The starting design is an 89-residue minibinder that lays its first helix against an N-acetyltransferase from Rheinheimera.

Target: MQVQHQIPQCCFIYQAEGAEARLEYRLFQAQGQPAVDLYHTFVPPEFRGQGIAALLTTAALEWARQQHLQIHASCSYVARQLEVSGKN

Starting design: FNIQNIIDEYIYTGEDEEDFNPEETANEIIDNVVKRLGKEELKEELKKAAKPIAKKAKNAAKTAKGAKKAKKALSEALFRLLRRLLHLQ

The predicted pose of the binder on its target:
């Protein structure tokens, strides 16, 4: 099973074998522009070390760009990922 | 396989409110990376080298403000350590 976008719950999830990793977001207006804040990423111990947080982050960022949302990252993982991935 | 992403997954995606345990976190990261790269023979050397890094992070994390800095410092120091020792010539 791959990443699923749970639109009513405002999250992206990855599920396998009774465990669930998730990236949570909230929509808001930033100076009159539609925006998203990626505010929480959780990977349970069963999934750590597999790159699941990166898969969730990639899916969320691709979706946010397709929706023309201004991207905010108050989640430390997502903010770190954006910093590490460099300048474009 | 992206080593920095793996490191940051261990450091930044745990339970909120849980205690930050830099030594245990570093050991888990090292176990995972050496296993994935087939370099288990370097595990104890890496853990020994990571110990002062983890101790510094633990000391820095004694305040909530220091904990954020400590996580970033641990991530960067572990990445440099793993890159250096796993690419030994």
């Amino acid at each position: 099973m791959q990443v699923q976008h749970q639109i009513p719950q405002c999250c992206f999830i990855y599920q396998a074998e009774g465990a669930e990793a998730r990236l949570e977001y909230r929509l808001f207006q930033a100076q009159g522009q539609p925006a998203v804040d990626l505010y929480h990423t959780f990977v349970p111990p069963e999934f750590r070390g597999q790159g699941i947080a990166a898969l969730l982050t990639t899916a969320a960022l691709e979706w946010a760009r397709q929706q023309h949302l201004q991207i905010h990252a108050s989640c430390s993982y997502v903010a770190r990922q954006l910093e590490v991935s460099g300048k474009n | 396989f992206n080593i920095q992403n793996i490191i940051d997954e261990y450091i930044y995606t745990g339970e909120d409110e849980e205690d930050f345990n830099p030594e245990e976190t570093a050991n888990e990261i090292i176990d995972n990376v050496v296993k994935r790269l087939g370099k288990e023979e370097l595990k104890e050397e890496l853990k020994k080298a990571a110990k002062p890094i983890a101790k510094k992070a633990k000391n820095a994390a004694k305040t909530a403000k220091g904990a954020k800095k400590a996580k970033k410092a641990l991530s960067e120091a572990l990445f440099r350590l793993l890159r250096r020792l796993l690419h030994l010539q």

Binder Glu9 hydrogen-bonds to the target backbone from Gly49 through Ala53, where a loop enters a helix. Binder Asp8 and Tyr12 rest against target Tyr77 and Arg80, while binder Thr13 pairs its backbone with target Val43. None of these binders has been made or tested; all structures and binding effects are predictions. Each mutant is built from, and compared with, the best design so far, called the incumbent.

## Mutant 1

Will the target be bound less tightly after Q4L, N5D, E9D and T13I? Yes, far less tightly, the prediction says, and no reliable pose emerges. The shorter aspartate may fail to reach the target backbone that binder Glu9 holds, though any of these first-helix changes could contribute.

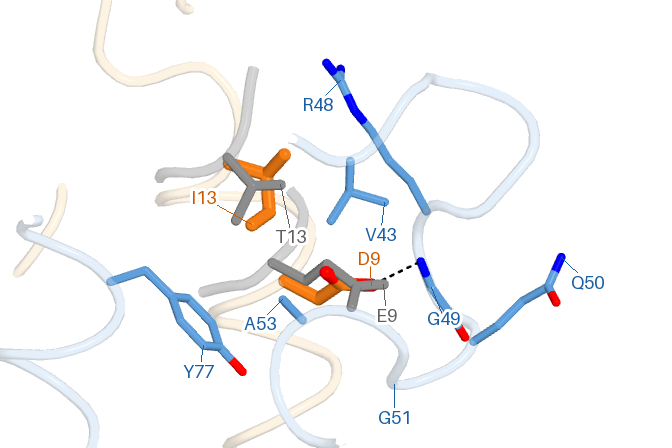
E9D and T13I near target Val43, Gly49 and Tyr77, with old side chains gray, new ones orange and target residues blue. Each close-up shows one of several predicted models, with close polar atoms joined by dashes; the discussion ignores those that don't recur across predictions.

## Mutant 2

Do D8E, N32D, A61K and T63K reduce affinity? Yes, predicted affinity falls steeply, and the binder's placement becomes uncertain. Lengthening binder Asp8 might disturb its salt bridge with target Arg80, and replacing binder Asn32 might cost a hydrogen bond to target Gly49.

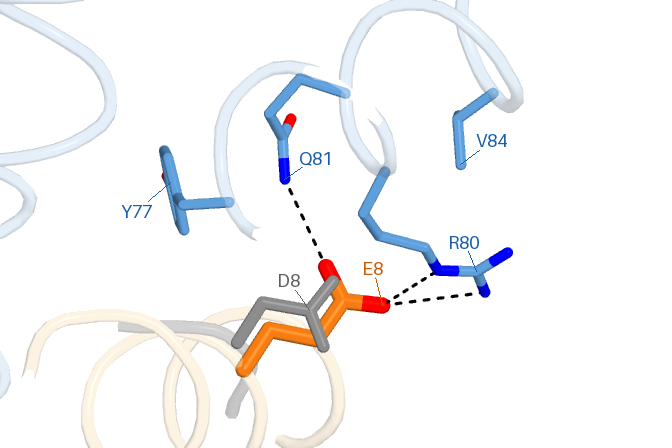
D8E beside target Tyr77 and Arg80.

## Mutant 3

What consequence do D8Q, Y10W, G14D and K72Y have for binding? Modelled binding becomes much weaker, with no dependable pose. The changes remove charges that paired with target Arg80 and Glu83, a plausible cause, and enlarge the ring that lay on target Arg48.

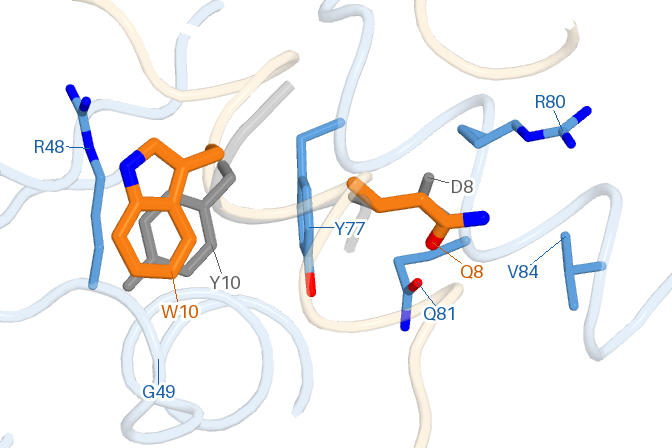
D8Q and Y10W with target Arg48, Gly49 and Arg80.

## Mutant 4

What do G14P and E24K do to affinity? They raise it in the prediction, and both are carried forward. Just past the binder's first helix, Gly14 only grazed the target, whereas proline settles against target Arg48 and may stiffen the loop. Binder Glu15 also gains a hydrogen bond to target His40. Binder Lys24 makes no lasting contact, but may still contribute.

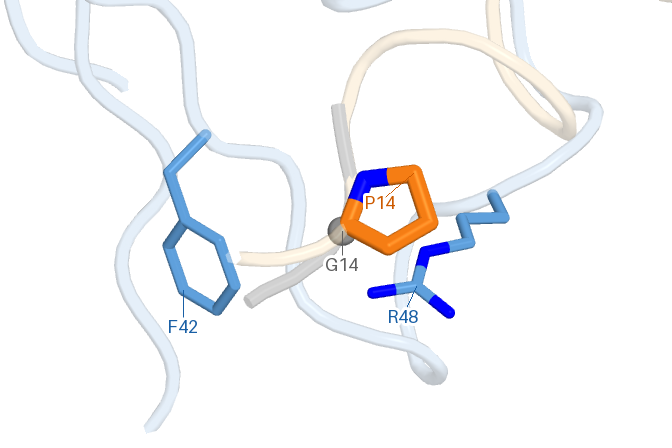
G14P beside target Phe42 and Arg48.

## Mutant 5

True or false: would Q4M, N5S, Y10E and E15Q boost affinity? False; computed affinity drops sharply. Binder positions 5, 10 and 15 lose hydrogen bonds to target Gln81, Arg48 and His40, respectively, and binder Glu76 loses its salt bridge with target Arg80. New bonds to the target backbone at Gly49 and Gln50 apparently cannot compensate.

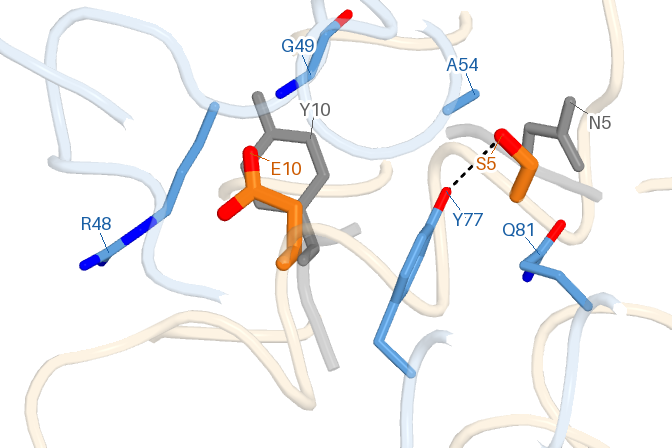
Y10E and N5S with target Arg48, Gly49, Ala54 and Gln81.

## Mutant 6

How would you evaluate the effect of Q4M, E9V, T13I and E15D? Predicted affinity decreases greatly, and the pose is unresolved. A valine side chain cannot accept backbone hydrogen bonds as binder Glu9 can, making it a likely culprit among the four.

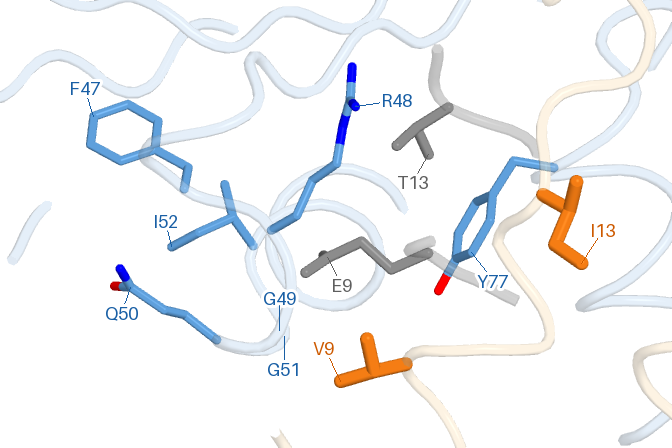
E9V and T13I, laid onto the incumbent's pose, near target Gly49, Gly51 and Tyr77.

## Mutant 7

Will the target be held less tightly after I6F, E18K, L42E and T63K? Yes, a far looser hold is expected. In the incumbent, binder loop residue Glu18 forms a salt bridge with target Arg48, which the positive lysine cannot do. Binder Phe6 keeps isoleucine's contact with target Gly49 but loses Gln50. The other two sites make no steady contact.

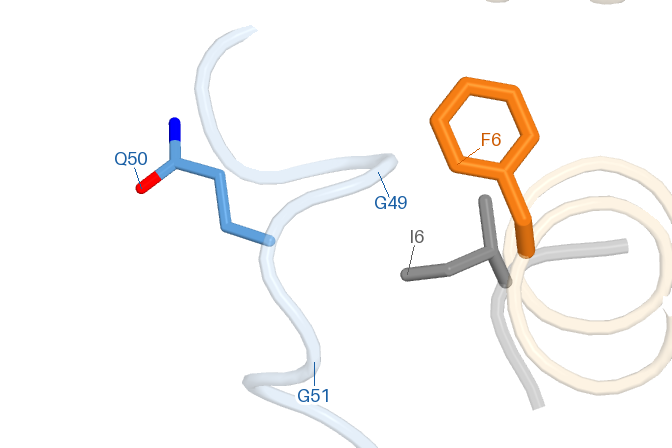
I6F against target Gly49, Gln50 and Gly51.

## Mutant 8

Do N21D, E28L, A64K and E76D reduce affinity? No, predicted affinity seems to increase, and all four join the incumbent. Only binder position 76, in the fourth helix, steadily touches the target, and aspartate keeps glutamate's salt bridge with target Arg80. Binder Asn5 even loses its hydrogen bond to target Gln81, so the contacts do not explain the gain.

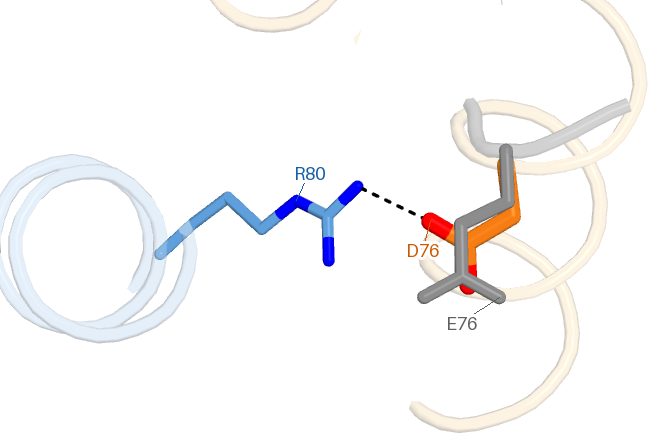
E76D beside target Arg80.

## Mutant 9

What follows for binding from E15R, V34T, A60L and T63K? Modelled binding becomes stronger, and all four are kept. Binder Arg15 stays against target Phe42 but gives up glutamate's links to target Arg22 and His40, while binder Glu9 gains contact with target Arg48. The other changes lie off the interface, and the source of the benefit is unclear.

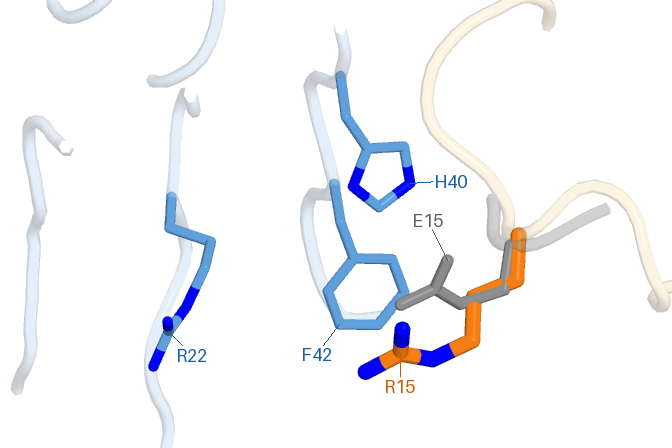
E15R with target Arg22, His40 and Phe42.

## Mutant 10

What do T13M and K72L do to affinity? They are predicted to lower it considerably. Methionine touches more of the target than threonine did, but binder position 13 loses its backbone pairing with target Val43. Binder Tyr10 loses its hydrogen bond to target Arg48, and binder Pro14 its packing there, suggesting crowding. Leucine removes a positive charge near target Arg80, yet any relief is insufficient.

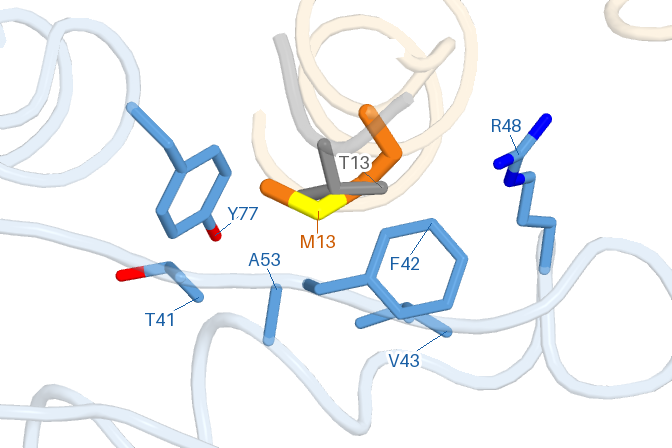
T13M among target Phe42, Val43, Arg48 and Tyr77.

## Mutant 11

Is it true that P14E, R15E, S75A and D76E would boost affinity? It is false; computed affinity goes far down. Binder Glu15 recovers its old partners, but proline's packing on target Arg48 disappears, as does binder Glu18's salt bridge there. Alanine also lacks the hydroxyl that linked binder Ser75 to target Arg80. A poorer grip on both arginines may be responsible.

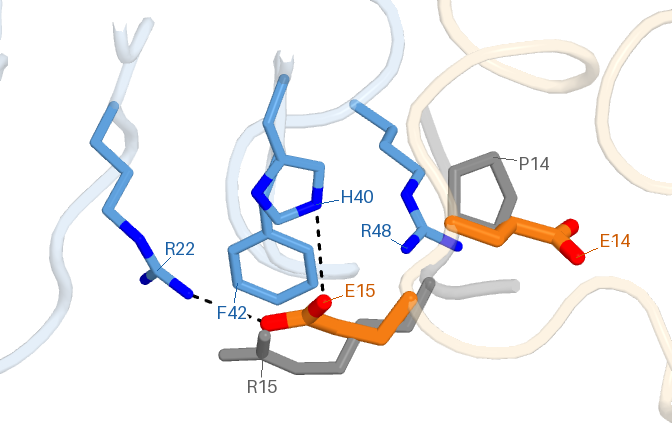
R15E and P14E with target Arg22, His40, Phe42 and Arg48.

## Mutant 12

How would you judge the effect of D8E and T13V? Expected affinity decreases markedly. Binder Glu8 keeps the salt bridge with target Arg80 but leaves Tyr77 for Gln81, hinting that charge alone is not enough. Valine resembles threonine without its hydroxyl and still packs well, yet the backbone bond to target Val43 is lost.

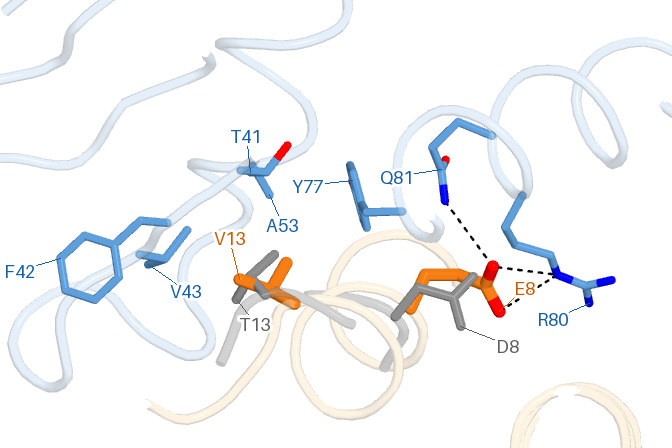
T13V and D8E with target Val43, Tyr77, Arg80 and Gln81.

## Mutant 13

Will binding be looser after E9I, Y12F, K72Y and D76E? Yes, much looser by prediction, with no trustworthy pose. Binder Tyr12, which lay on target Ser76, Tyr77 and Arg80, loses only a hydroxyl. Removing binder Glu9's carboxylate seems the graver change, though it is not isolated.

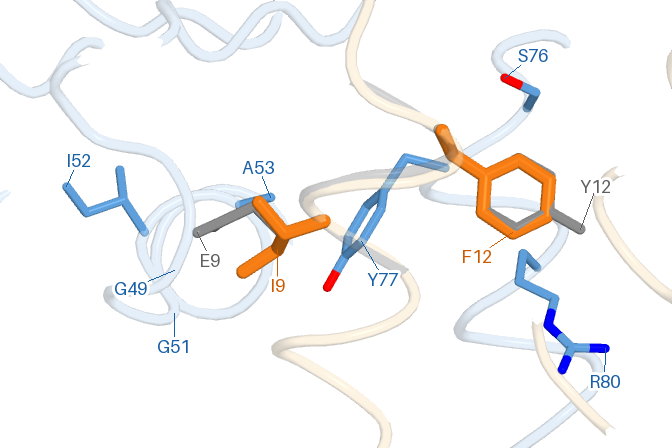
E9I and Y12F, laid onto the incumbent's pose, near target Gly51, Ala53, Ser76 and Tyr77.

## Mutant 14

Do I6M and D8V reduce affinity? Yes, modelled affinity decreases substantially. Binder Val8 still touches target Tyr77 and Arg80 but cannot form aspartate's salt bridge, and binder Met6 loses isoleucine's contact with target Gln50. Either loss could matter.

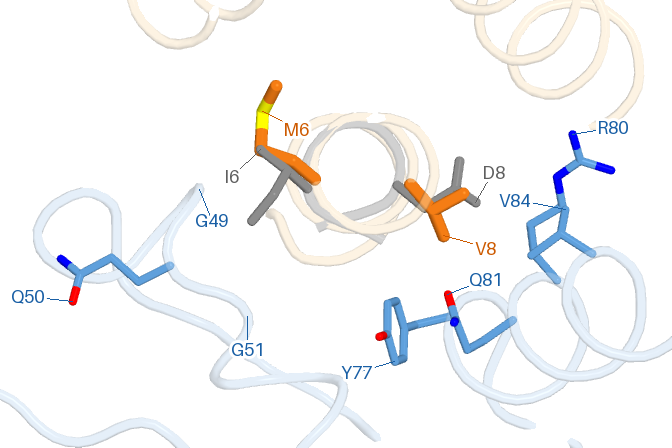
D8V and I6M with target Gly49, Gln50, Tyr77 and Arg80.

## Mutant 15

What consequence do D8N, Y10H, T13S and R15Y have? Predicted binding becomes far weaker, and the binder cannot be placed reliably. Asparagine lacks the charge that paired with target Arg80, while smaller side chains at binder positions 10 and 13 may cover target Arg48 and Val43 less well.

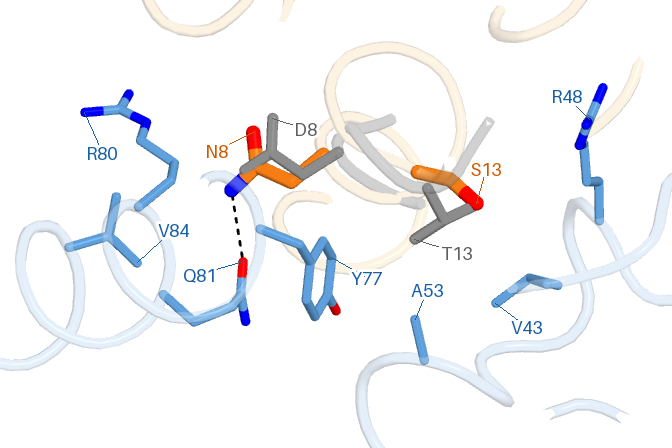
D8N and T13S with target Val43, Tyr77 and Arg80.

## Mutant 16

What do D8I and E18Y do to affinity? They lower the computed affinity greatly. Binder Ile8 lies against target Tyr77, Arg80 and Gln81, while binder Tyr18 finds no steady partner. The salt bridges to target Arg80 and Arg48 both vanish, and packing appears a poor substitute.

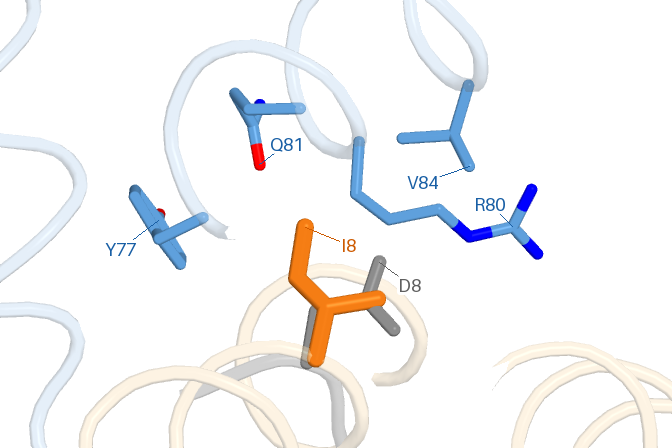
D8I beside target Tyr77, Arg80 and Gln81.

## What this target wants

The best design is mutant 9, predicted to bind far better than the start. It carries G14P, E15R, N21D, E24K, E28L, V34T, A60L, T63K, A64K and E76D.

Final design: FNIQNIIDEYIYTPRDEEDFDPEKTANLIIDNVTKRLGKEELKEELKKAAKPIAKKAKNLAKKKKGAKKAKKALSDALFRLLRRLLHLQ

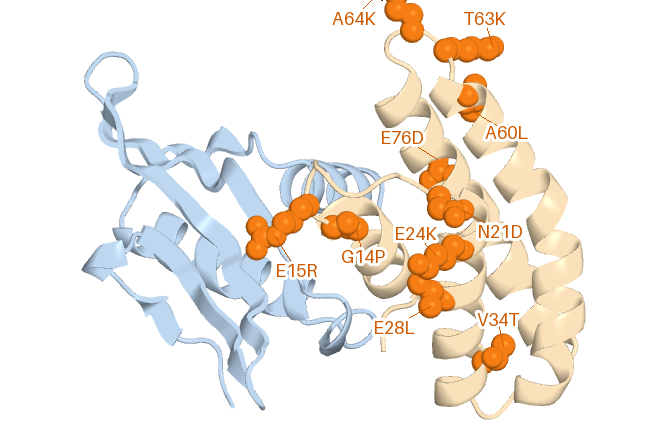
The final complex, with the target pale blue, the binder pale orange and side chains that differ from the start as orange spheres.

The predictions favor preserving the binding face of the first helix. Binder position 9 suits glutamate, whose carboxylate probably gathers the exposed backbone amides of target Gly49 through Ala53. Binder position 8 suits aspartate, which both touches target Tyr77 and pairs with Arg80. Threonine at binder position 13 goes with backbone pairing to target Val43, while binder Ile6, Tyr10 and Tyr12 supply the surrounding packing.

They also favor engaging two target arginines: Arg80 through binder Asp8, Ser75 and Asp76, and Arg48 through binder Tyr10, Pro14 and Glu18. That calls for acids, hydrogen-bonding groups and rings to pack against. All the predicted gains come from changes outside the first helix.

The predictions disfavor shortening binder Glu9 or making it hydrophobic, lengthening or neutralizing Asp8, replacing Thr13, and removing Glu18's negative charge. Because every mutant combines changes, these preferences are inferences from recurring patterns.